# Side-Chain Variants of a Minibinder Against TusC

An arginine, next to last in the chain, stood out at the binding site on TusC, a sulfurtransferase complex subunit from Gammaproteobacteria. Set in a strand, it offered a partner both a positively charged side chain and a backbone open to hydrogen bonding.

The target sequence: MNKPLFIQHRAPYQGYGALETLDALLVAAAFGQNPSVLFQGDGVWQLLPSQEAQLMGRTSVVAQLVALPLYDVDDIYVYEESLTARGLDVAQLALPVTRLKREEMAAFIAQHTPIIRF

The starting design, a minibinder of 63 residues: SPYQKIFDMEELYDLFQEKYGGLVKVTFYKFVETAATLFFFGKVTDEDTDDEVVKKVFDAVTN

Co-folded model of the target and the binder:
Amino acid sequence: MNKPLFIQHRAPYQGYGALETLDALLVAAAFGQNPSVLFQGDGVWQLLPSQEAQLMGRTSVVAQLVALPLYDVDDIYVYEESLTARGLDVAQLALPVTRLKREEMAAFIAQHTPIIRF
Amino acid sequence: SPYQKIFDMEELYDLFQEKYGGLVKVTFYKFVETAATLFFFGKVTDEDTDDEVVKKVFDAVTN
Repeated sequence: MNKPLFIQHRAPYQGYGALETLDALLVAAAFGQNPSVLFQGDGVWQLLPSQEAQLMGRTSVVAQLVALPLYDVDDIYVYEESLTARGLDVAQLALPVTRLKREEMAAFIAQHTPIIRF
Repeated sequence: SPYQKIFDMEELYDLFQEKYGGLVKVTFYKFVETAATLFFFGKVTDEDTDDEVVKKVFDAVTN
């Protein structure tokens, strides 16, 4: 069984948009692909609860992320070094995630196909 | 597999726009949805180059 990995590496509202990439994740889940999502790099900023206060008339990225378990997306991970590099702690995040250490990353990624990054 | 290909959607979309943006207008959302569908049906695999991926998306959106 293929298990897709979606990698979110950009800050919320950077580039083409985190909301559009979340829709692709939900499509994979709807097709029963049991996707995992990994936040690394600037993507870890998507997990902070306060970003809604900075939006005027737009759908909140963090509000969509906290809804992921309702769509059976439970395999949610964060690269620990991306948090520490930015002065963040897992306790500051808006939803429960599994932390991955540097030495765990290669084995974790190897368990997935395809690997799709946004 | 120790050498898995990572499919970066923004880089692929930029390449798609460079090669095919003059022939067809496709939003990033539609590009990602199409590419993901091709992965789920096995029509795009780790063996495809970026050029081959964007060509397959182009073929899919023009048919």

All structures and binding outcomes here were computed, not measured.

In the starting design, the backbones of binder Phe7 and Met9 formed hydrogen bonds with the backbone of that arginine, target Arg117, while binder Asp8 paired with its charge. The binder's first helix met target Arg10 and Tyr16. Its second helix ran past the target's acidic Glu20 and Asp23 and over a largely nonpolar surface that included Ala24, Ala28, Pro114, Ile116 and Phe118. Each variant was made from the best design so far and compared with it.

Variant 1. With Y29K and F41T, both in the second helix, the design was predicted to bind better. Binder Tyr29 had rested against target Glu20 and Asp23, whereas lysine formed a salt bridge with Asp23, answering an acidic patch with a positive charge. Binder Phe41 had made no lasting contact, but threonine touched target Phe31, and binder Phe40 gained contacts with target Phe6 and Pro114. Either mutation could have been responsible, and both were carried forward.

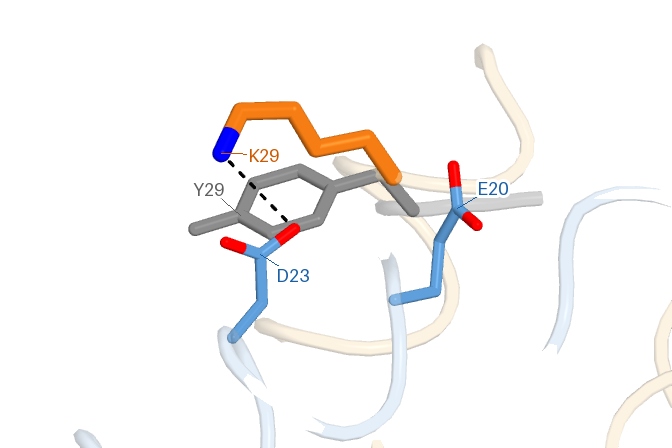
Y29K beside target Glu20 and Asp23, with the old side chain in gray, the new one in orange and the target's residues in blue. Dashes in these pictures mark polar contacts in a single prediction; only those that persist from model to model count as bonds in the text.

Variant 2. D8W, in the loop before the first helix, was predicted to bind far worse. Binder Asp8 had formed a salt bridge with target Arg117, which a bulky, neutral tryptophan could not supply. The variant could not be placed reliably on the target, so lost charge and crowding remained only possible explanations.

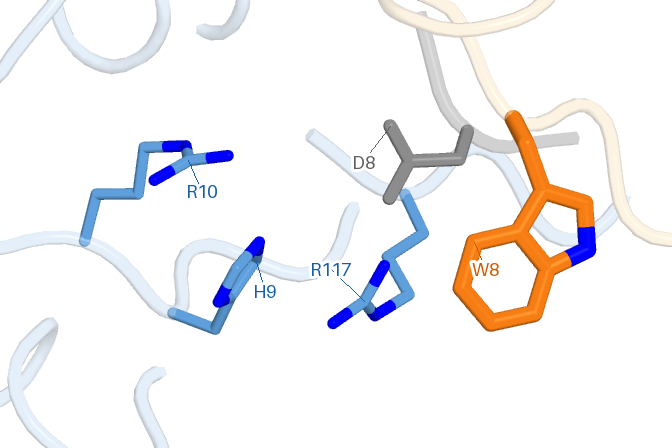
D8W with target His9, Arg10 and Arg117.

Variant 3. The second-helix mutation F28L gave a design predicted to bind worse. Binder Phe28 had lain against target Tyr16, Glu20 and Phe118, and leucine kept the first two but no longer reached Phe118. Binder Met9 also lost its packing against target Ile116, as did binder Glu10 against target Arg10. The ring apparently spanned a space that leucine could not.

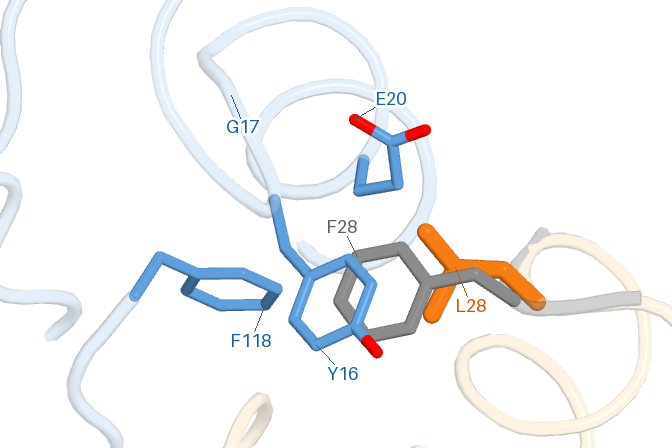
F28L among target Tyr16, Gly17, Glu20 and Phe118.

Variant 4. Carrying K29M and A36K in its second helix, the binder was predicted to bind far worse. Binder Lys29 had paired with target Asp23, and the small Ala36 had sat against target Ala24 and Val27. No dependable model of the new complex emerged. Methionine removed a complementary charge, and lysine probably fitted poorly against a close nonpolar surface, but the two effects could not be separated.

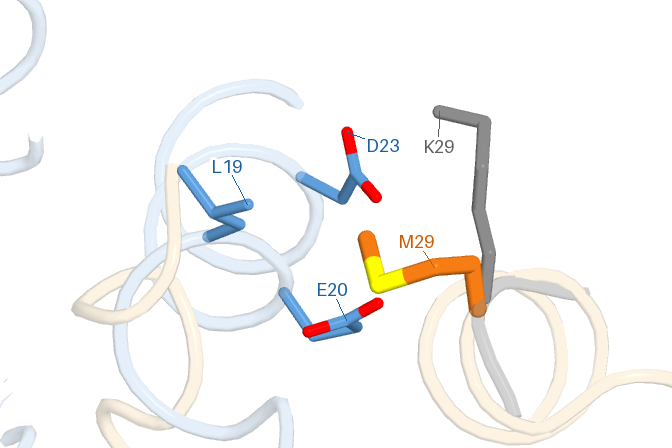
K29M, with the variant laid onto the earlier design's pose, near target Leu19, Glu20 and Asp23.

Variant 5. T41Y, in the second helix, was predicted to bind worse. Threonine and tyrosine both touched target Phe31, so the larger aromatic side chain brought no new partner. The contacts did not explain the decline.

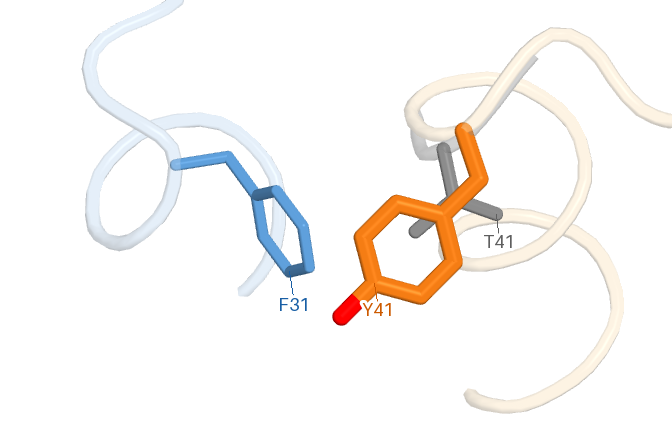
T41Y next to target Phe31.

Variant 6. The loop mutation D8Q left the design predicted to bind worse. Glutamine still lay against target Arg117 but, being neutral, could not keep the salt bridge. Binder Phe7 gained contacts with target Pro114 and Ile116, while binder Phe39 lost touch with Ile116. The result suggested that position 8 contributed through its negative charge as well as its proximity to the arginine.

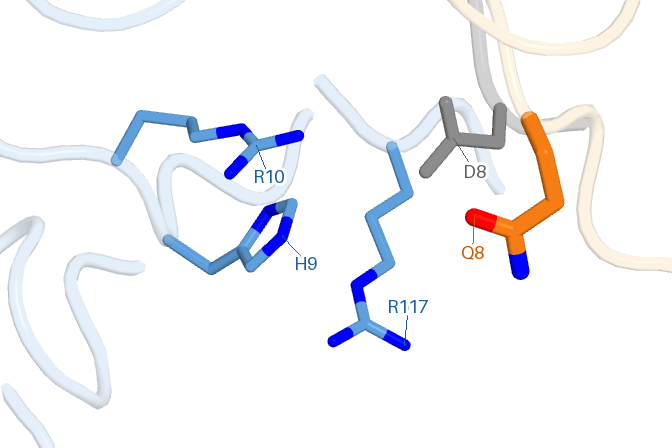
D8Q near target His9, Arg10 and Arg117.

Variant 7. A variant combining D8G in the loop with K29E in the second helix was predicted to bind worse. Glycine only grazed target Arg117, although binder Glu11 gained a salt bridge to that residue. Binder Glu29 gave up the pairing with target Asp23 and brought a negative charge close to target Glu20, while a similar unfavorable approach between binder Glu33 and target Asp23 disappeared. Each mutation removed a salt bridge, so either or both could have been costly.

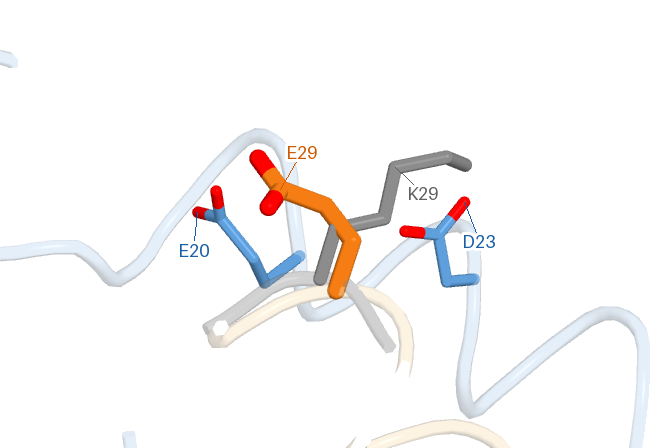
K29E beside target Glu20 and Asp23.

Variant 8. F40W in the second helix and D46N in the following loop produced a design predicted to bind worse. Binder Phe40 had nestled among target Pro4, Phe6, Val27, Ala28, Phe31, Gln33 and Pro114. Tryptophan kept most of these neighbors, exchanging Val27 for Ile116, and binder Asn46 retained the aspartate's hydrogen bond to target Thr113. Such similar contacts offered no clear explanation and singled out neither mutation.

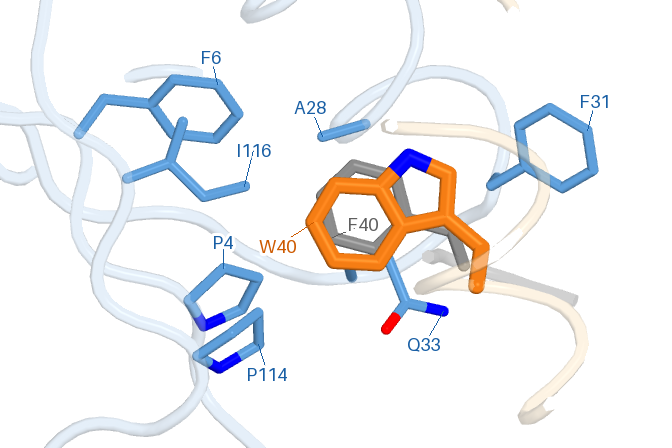
F40W among target Pro4, Phe6, Ala28, Phe31, Gln33, Pro114 and Ile116.

Variant 9. Made alone, F40I was predicted to bind worse. Isoleucine stayed in touch with target Val27, Ala28, Phe31 and Gln33 but fell short of Pro4, Phe6 and Pro114. Being hydrophobic was apparently not enough here, since the shorter, branched side chain covered only part of the pocket that the flat ring had occupied.

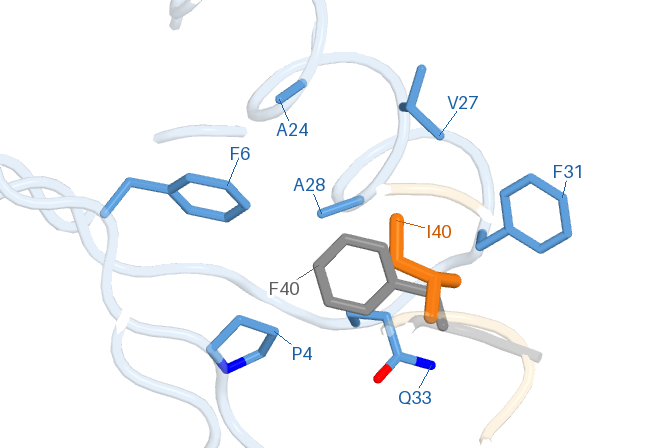
F40I with target Pro4, Phe6, Ala24, Val27, Ala28, Phe31 and Gln33.

Variant 10. When D8T in the loop was joined by E10Y in the first helix, the design was predicted to bind worse. Threonine replaced the salt bridge to target Arg117 with a hydrogen bond. Tyrosine gave up the salt bridge to target Arg10, though it still touched that residue, reached Phe118 and hydrogen-bonded to Glu20. Binder Lys29 also lost its salt bridge to target Asp23, and binder Phe28 and Val32 parted from target Tyr16 and Ala24, respectively. The new contacts seemingly failed to repay these combined losses.

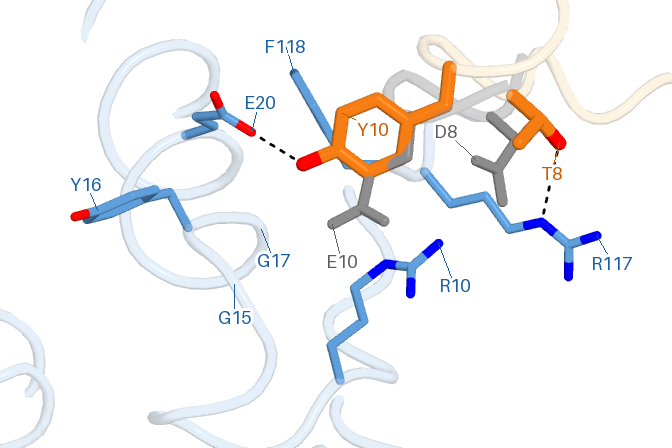
E10Y and D8T with target Arg10, Tyr16, Glu20, Arg117 and Phe118.

Variant 11. F28T was predicted to bind about as well as the best design so far. Threonine kept the contact with target Tyr16 and lost Phe118, but its hydroxyl formed a hydrogen bond to target Glu20. Elsewhere, binder Glu33 met target Val27, and binder Ile6 drew away from target Arg117. The hydrogen bond, which leucine could not make, may have offset the missing ring. The mutation was not carried forward.

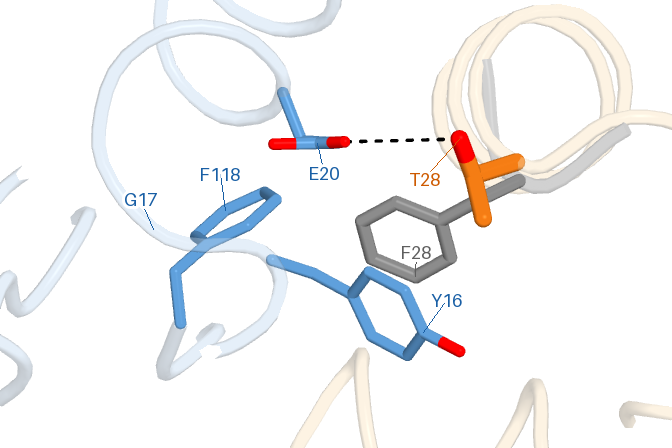
F28T among target Tyr16, Gly17, Glu20 and Phe118.

Variant 12. With V32L in the second helix, the design was predicted to bind worse. Valine had fitted against target Ala24 and Phe118, whereas leucine touched Glu20 and Phe118, and binder Phe28 lost its own contact with Phe118. One extra carbon seemed enough to turn the side chain toward a charged residue and disturb its neighbor a helical turn away.

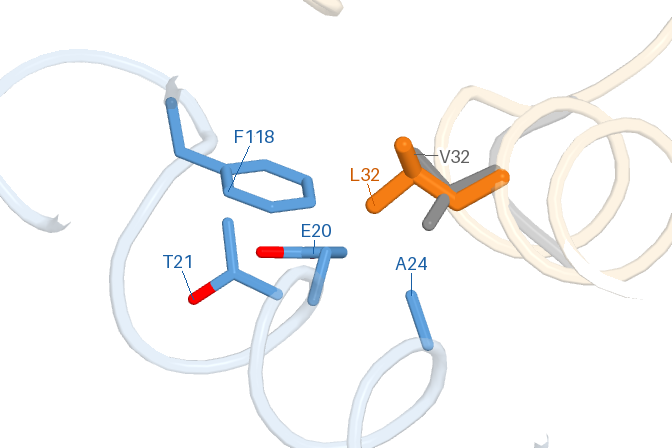
V32L near target Glu20, Thr21, Ala24 and Phe118.

Variant 13. F39L, in the second helix, was predicted to bind far better. Leucine touched the same target residues as phenylalanine, Pro114 and Ile116. Around it, binder Phe7 gained a contact with Pro114 and binder Phe40 with Ile116, while binder Asp46 lost its hydrogen bond to target Thr113. The smaller side chain may have let nearby rings settle onto this nonpolar patch, although similar contacts had appeared in variants 6 and 8 and did not fully explain so large a gain. This variant became the best design so far.

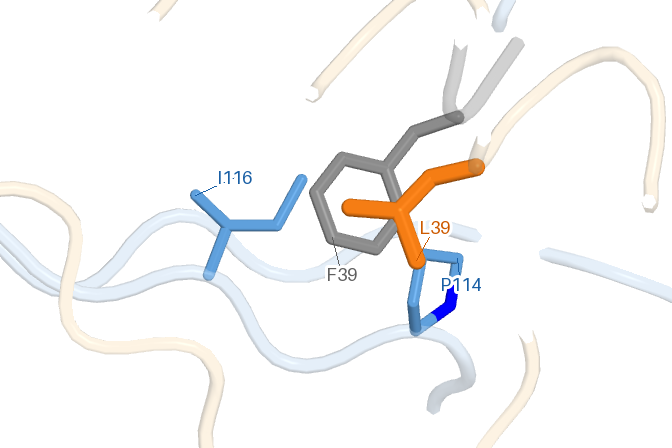
F39L against target Pro114 and Ile116.

Variant 14. Adding F28I gave a variant predicted to bind worse. Isoleucine remained against target Tyr16 and Glu20 but lost Phe118. A salt bridge between binder Asp8 and target Arg10, present in the best design so far, also disappeared. Although branched like threonine, isoleucine had no hydroxyl to offer Glu20, which may have left the loss of the ring uncompensated.

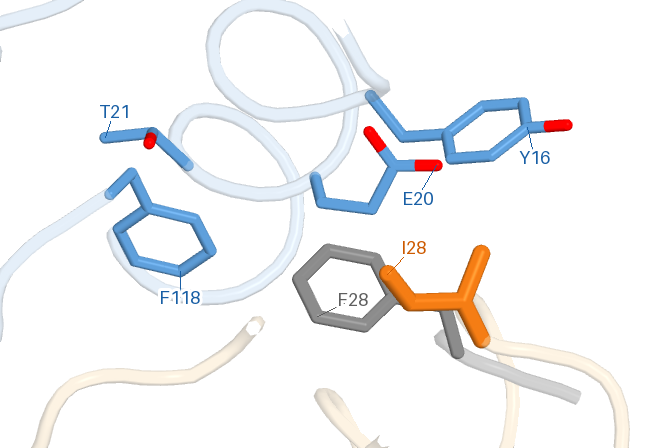
F28I with target Tyr16, Glu20, Thr21 and Phe118.

Variant 15. F28L, this time in the presence of binder Leu39, was again predicted to bind worse. Leucine once more kept target Tyr16 and Glu20 while missing Phe118. Target Arg10 lost both its salt bridge with binder Asp8 and its packing with binder Glu10, and binder Val32 picked up a contact with target Glu20. The same outcome in two backgrounds strengthened the inference that a smaller, purely nonpolar side chain served this position poorly.

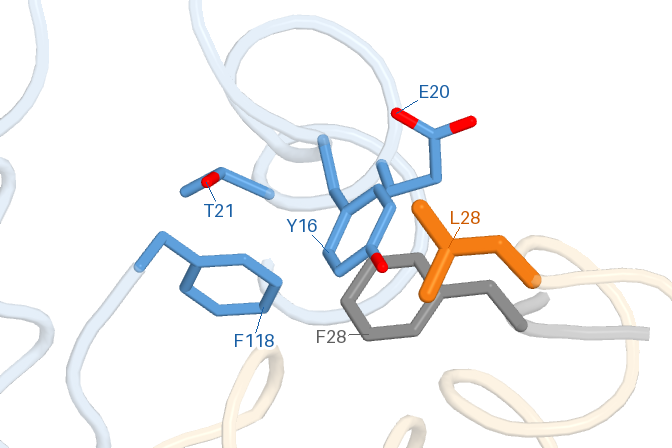
F28L beside target Tyr16, Glu20, Thr21 and Phe118.

Variant 16. The design bearing I6L in the opening loop and E11H in the first helix was predicted to bind far worse. Leucine preserved the contacts with target Ile115 and Arg117, but histidine lost the glutamate's salt bridge to Arg117 and found no stable partner. Binder Asp8 also lost its pairing with target Arg10, and binder Glu10 its hydrogen bond to the backbone of target Tyr16, while binder Lys29 gained a contact with target Glu20. A weakened polar network was a plausible cause, though neither mutation was tested alone.

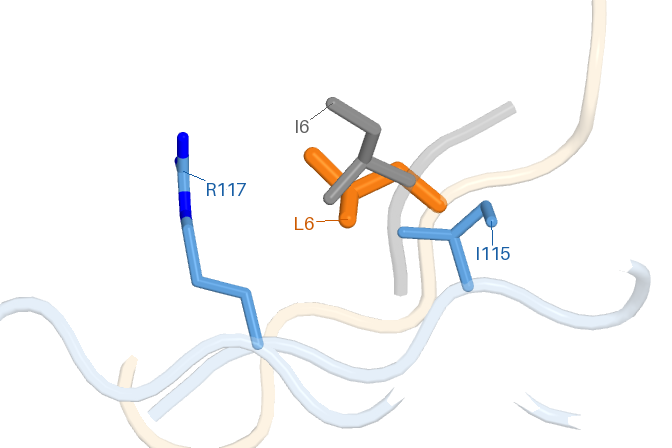
I6L next to target Ile115 and Arg117.

Variant 17. Predicted binding was essentially unchanged by D14T, in the first helix. Binder Asp14 had hydrogen-bonded to target Tyr16, whereas threonine made no persistent contact, and binder Phe40 gained a contact with target Val27. That hydrogen bond therefore appeared dispensable, but with no advantage to the mutation, Asp14 stayed.

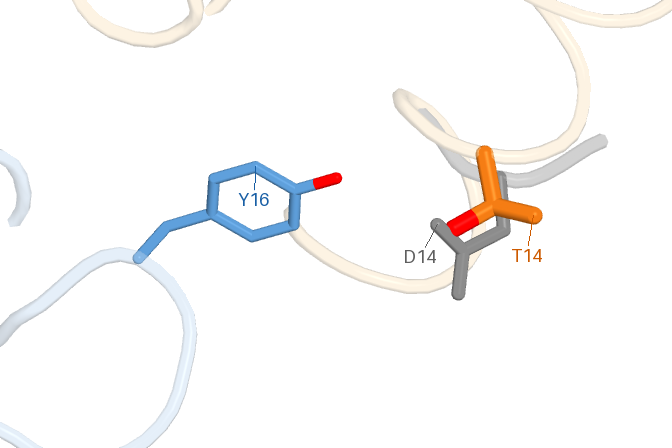
D14T near target Tyr16.

Variant 18. K25P, in the loop before the second helix, was predicted to bind about the same. Neither lysine nor proline held any steady contact with the target, although binder Lys29 gained packing against target Asp23, and binder Phe40 against target Val27. The loop apparently tolerated proline's constrained backbone, and the mutation was not kept.

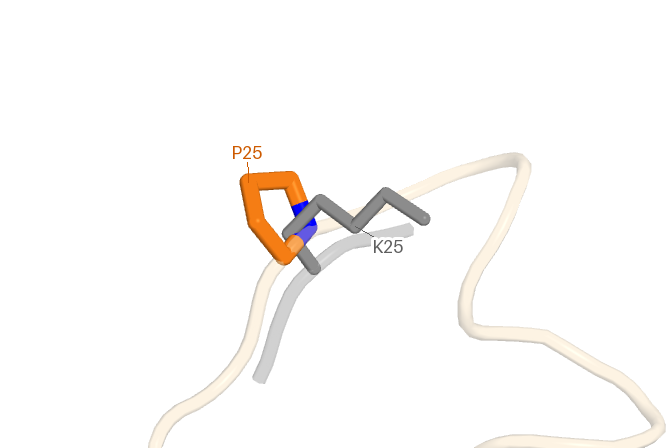
K25P, with no target residue close enough to be drawn.

The best design overall was variant 13, which carried Y29K, F39L and F41T and was predicted to bind far better than the starting design, with a confidently modelled interface.

Its sequence: SPYQKIFDMEELYDLFQEKYGGLVKVTFKKFVETAATLLFTGKVTDEDTDDEVVKKVFDAVTN

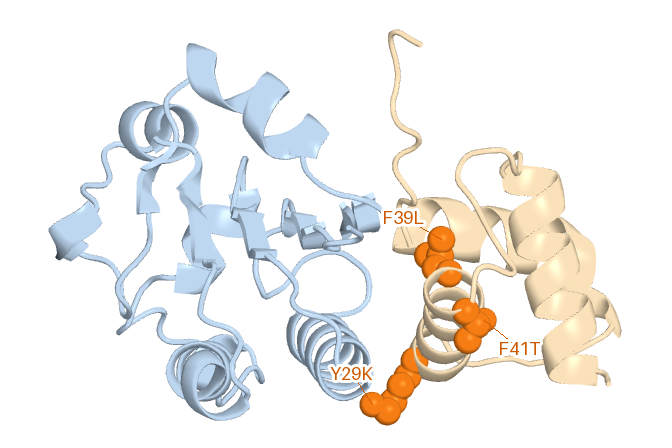
The whole final complex, with the target in pale blue, the binder in pale orange and the side chains that differ from the start as orange spheres.

Taken together, the predictions favored a binder that paired its backbone with the target's last strand, through positions 7 and 9, and matched the charges around it. Acidic side chains at binder positions 8, 10 and 11 complemented target Arg10 and Arg117. The evidence was most direct for Asp8, since the other two were changed only alongside a second mutation. Lysine at binder position 29 suited target Asp23, although that position, too, was never varied alone.

On the nonpolar surface, the predictions favored a particular size at each binder position: phenylalanine at 40 to reach target Pro4, Phe6 and Pro114, leucine rather than phenylalanine at 39 against target Pro114 and Ile116, valine rather than leucine at 32 beside target Ala24, and threonine rather than tyrosine at 41. Position 28 was well served by phenylalanine reaching target Phe118, with hydrogen-bonding threonine a comparable alternative in the one background tested. Positions 14 and 25 tolerated the mutations tried. The predictions argued against removing the acids that faced the arginines, placing leucine or isoleucine at 28, and shortening 40 to isoleucine. More tentatively, because the evidence came from paired mutations, they argued against an acid at 29, tryptophan at 40 and a long, charged side chain in place of binder Ala36.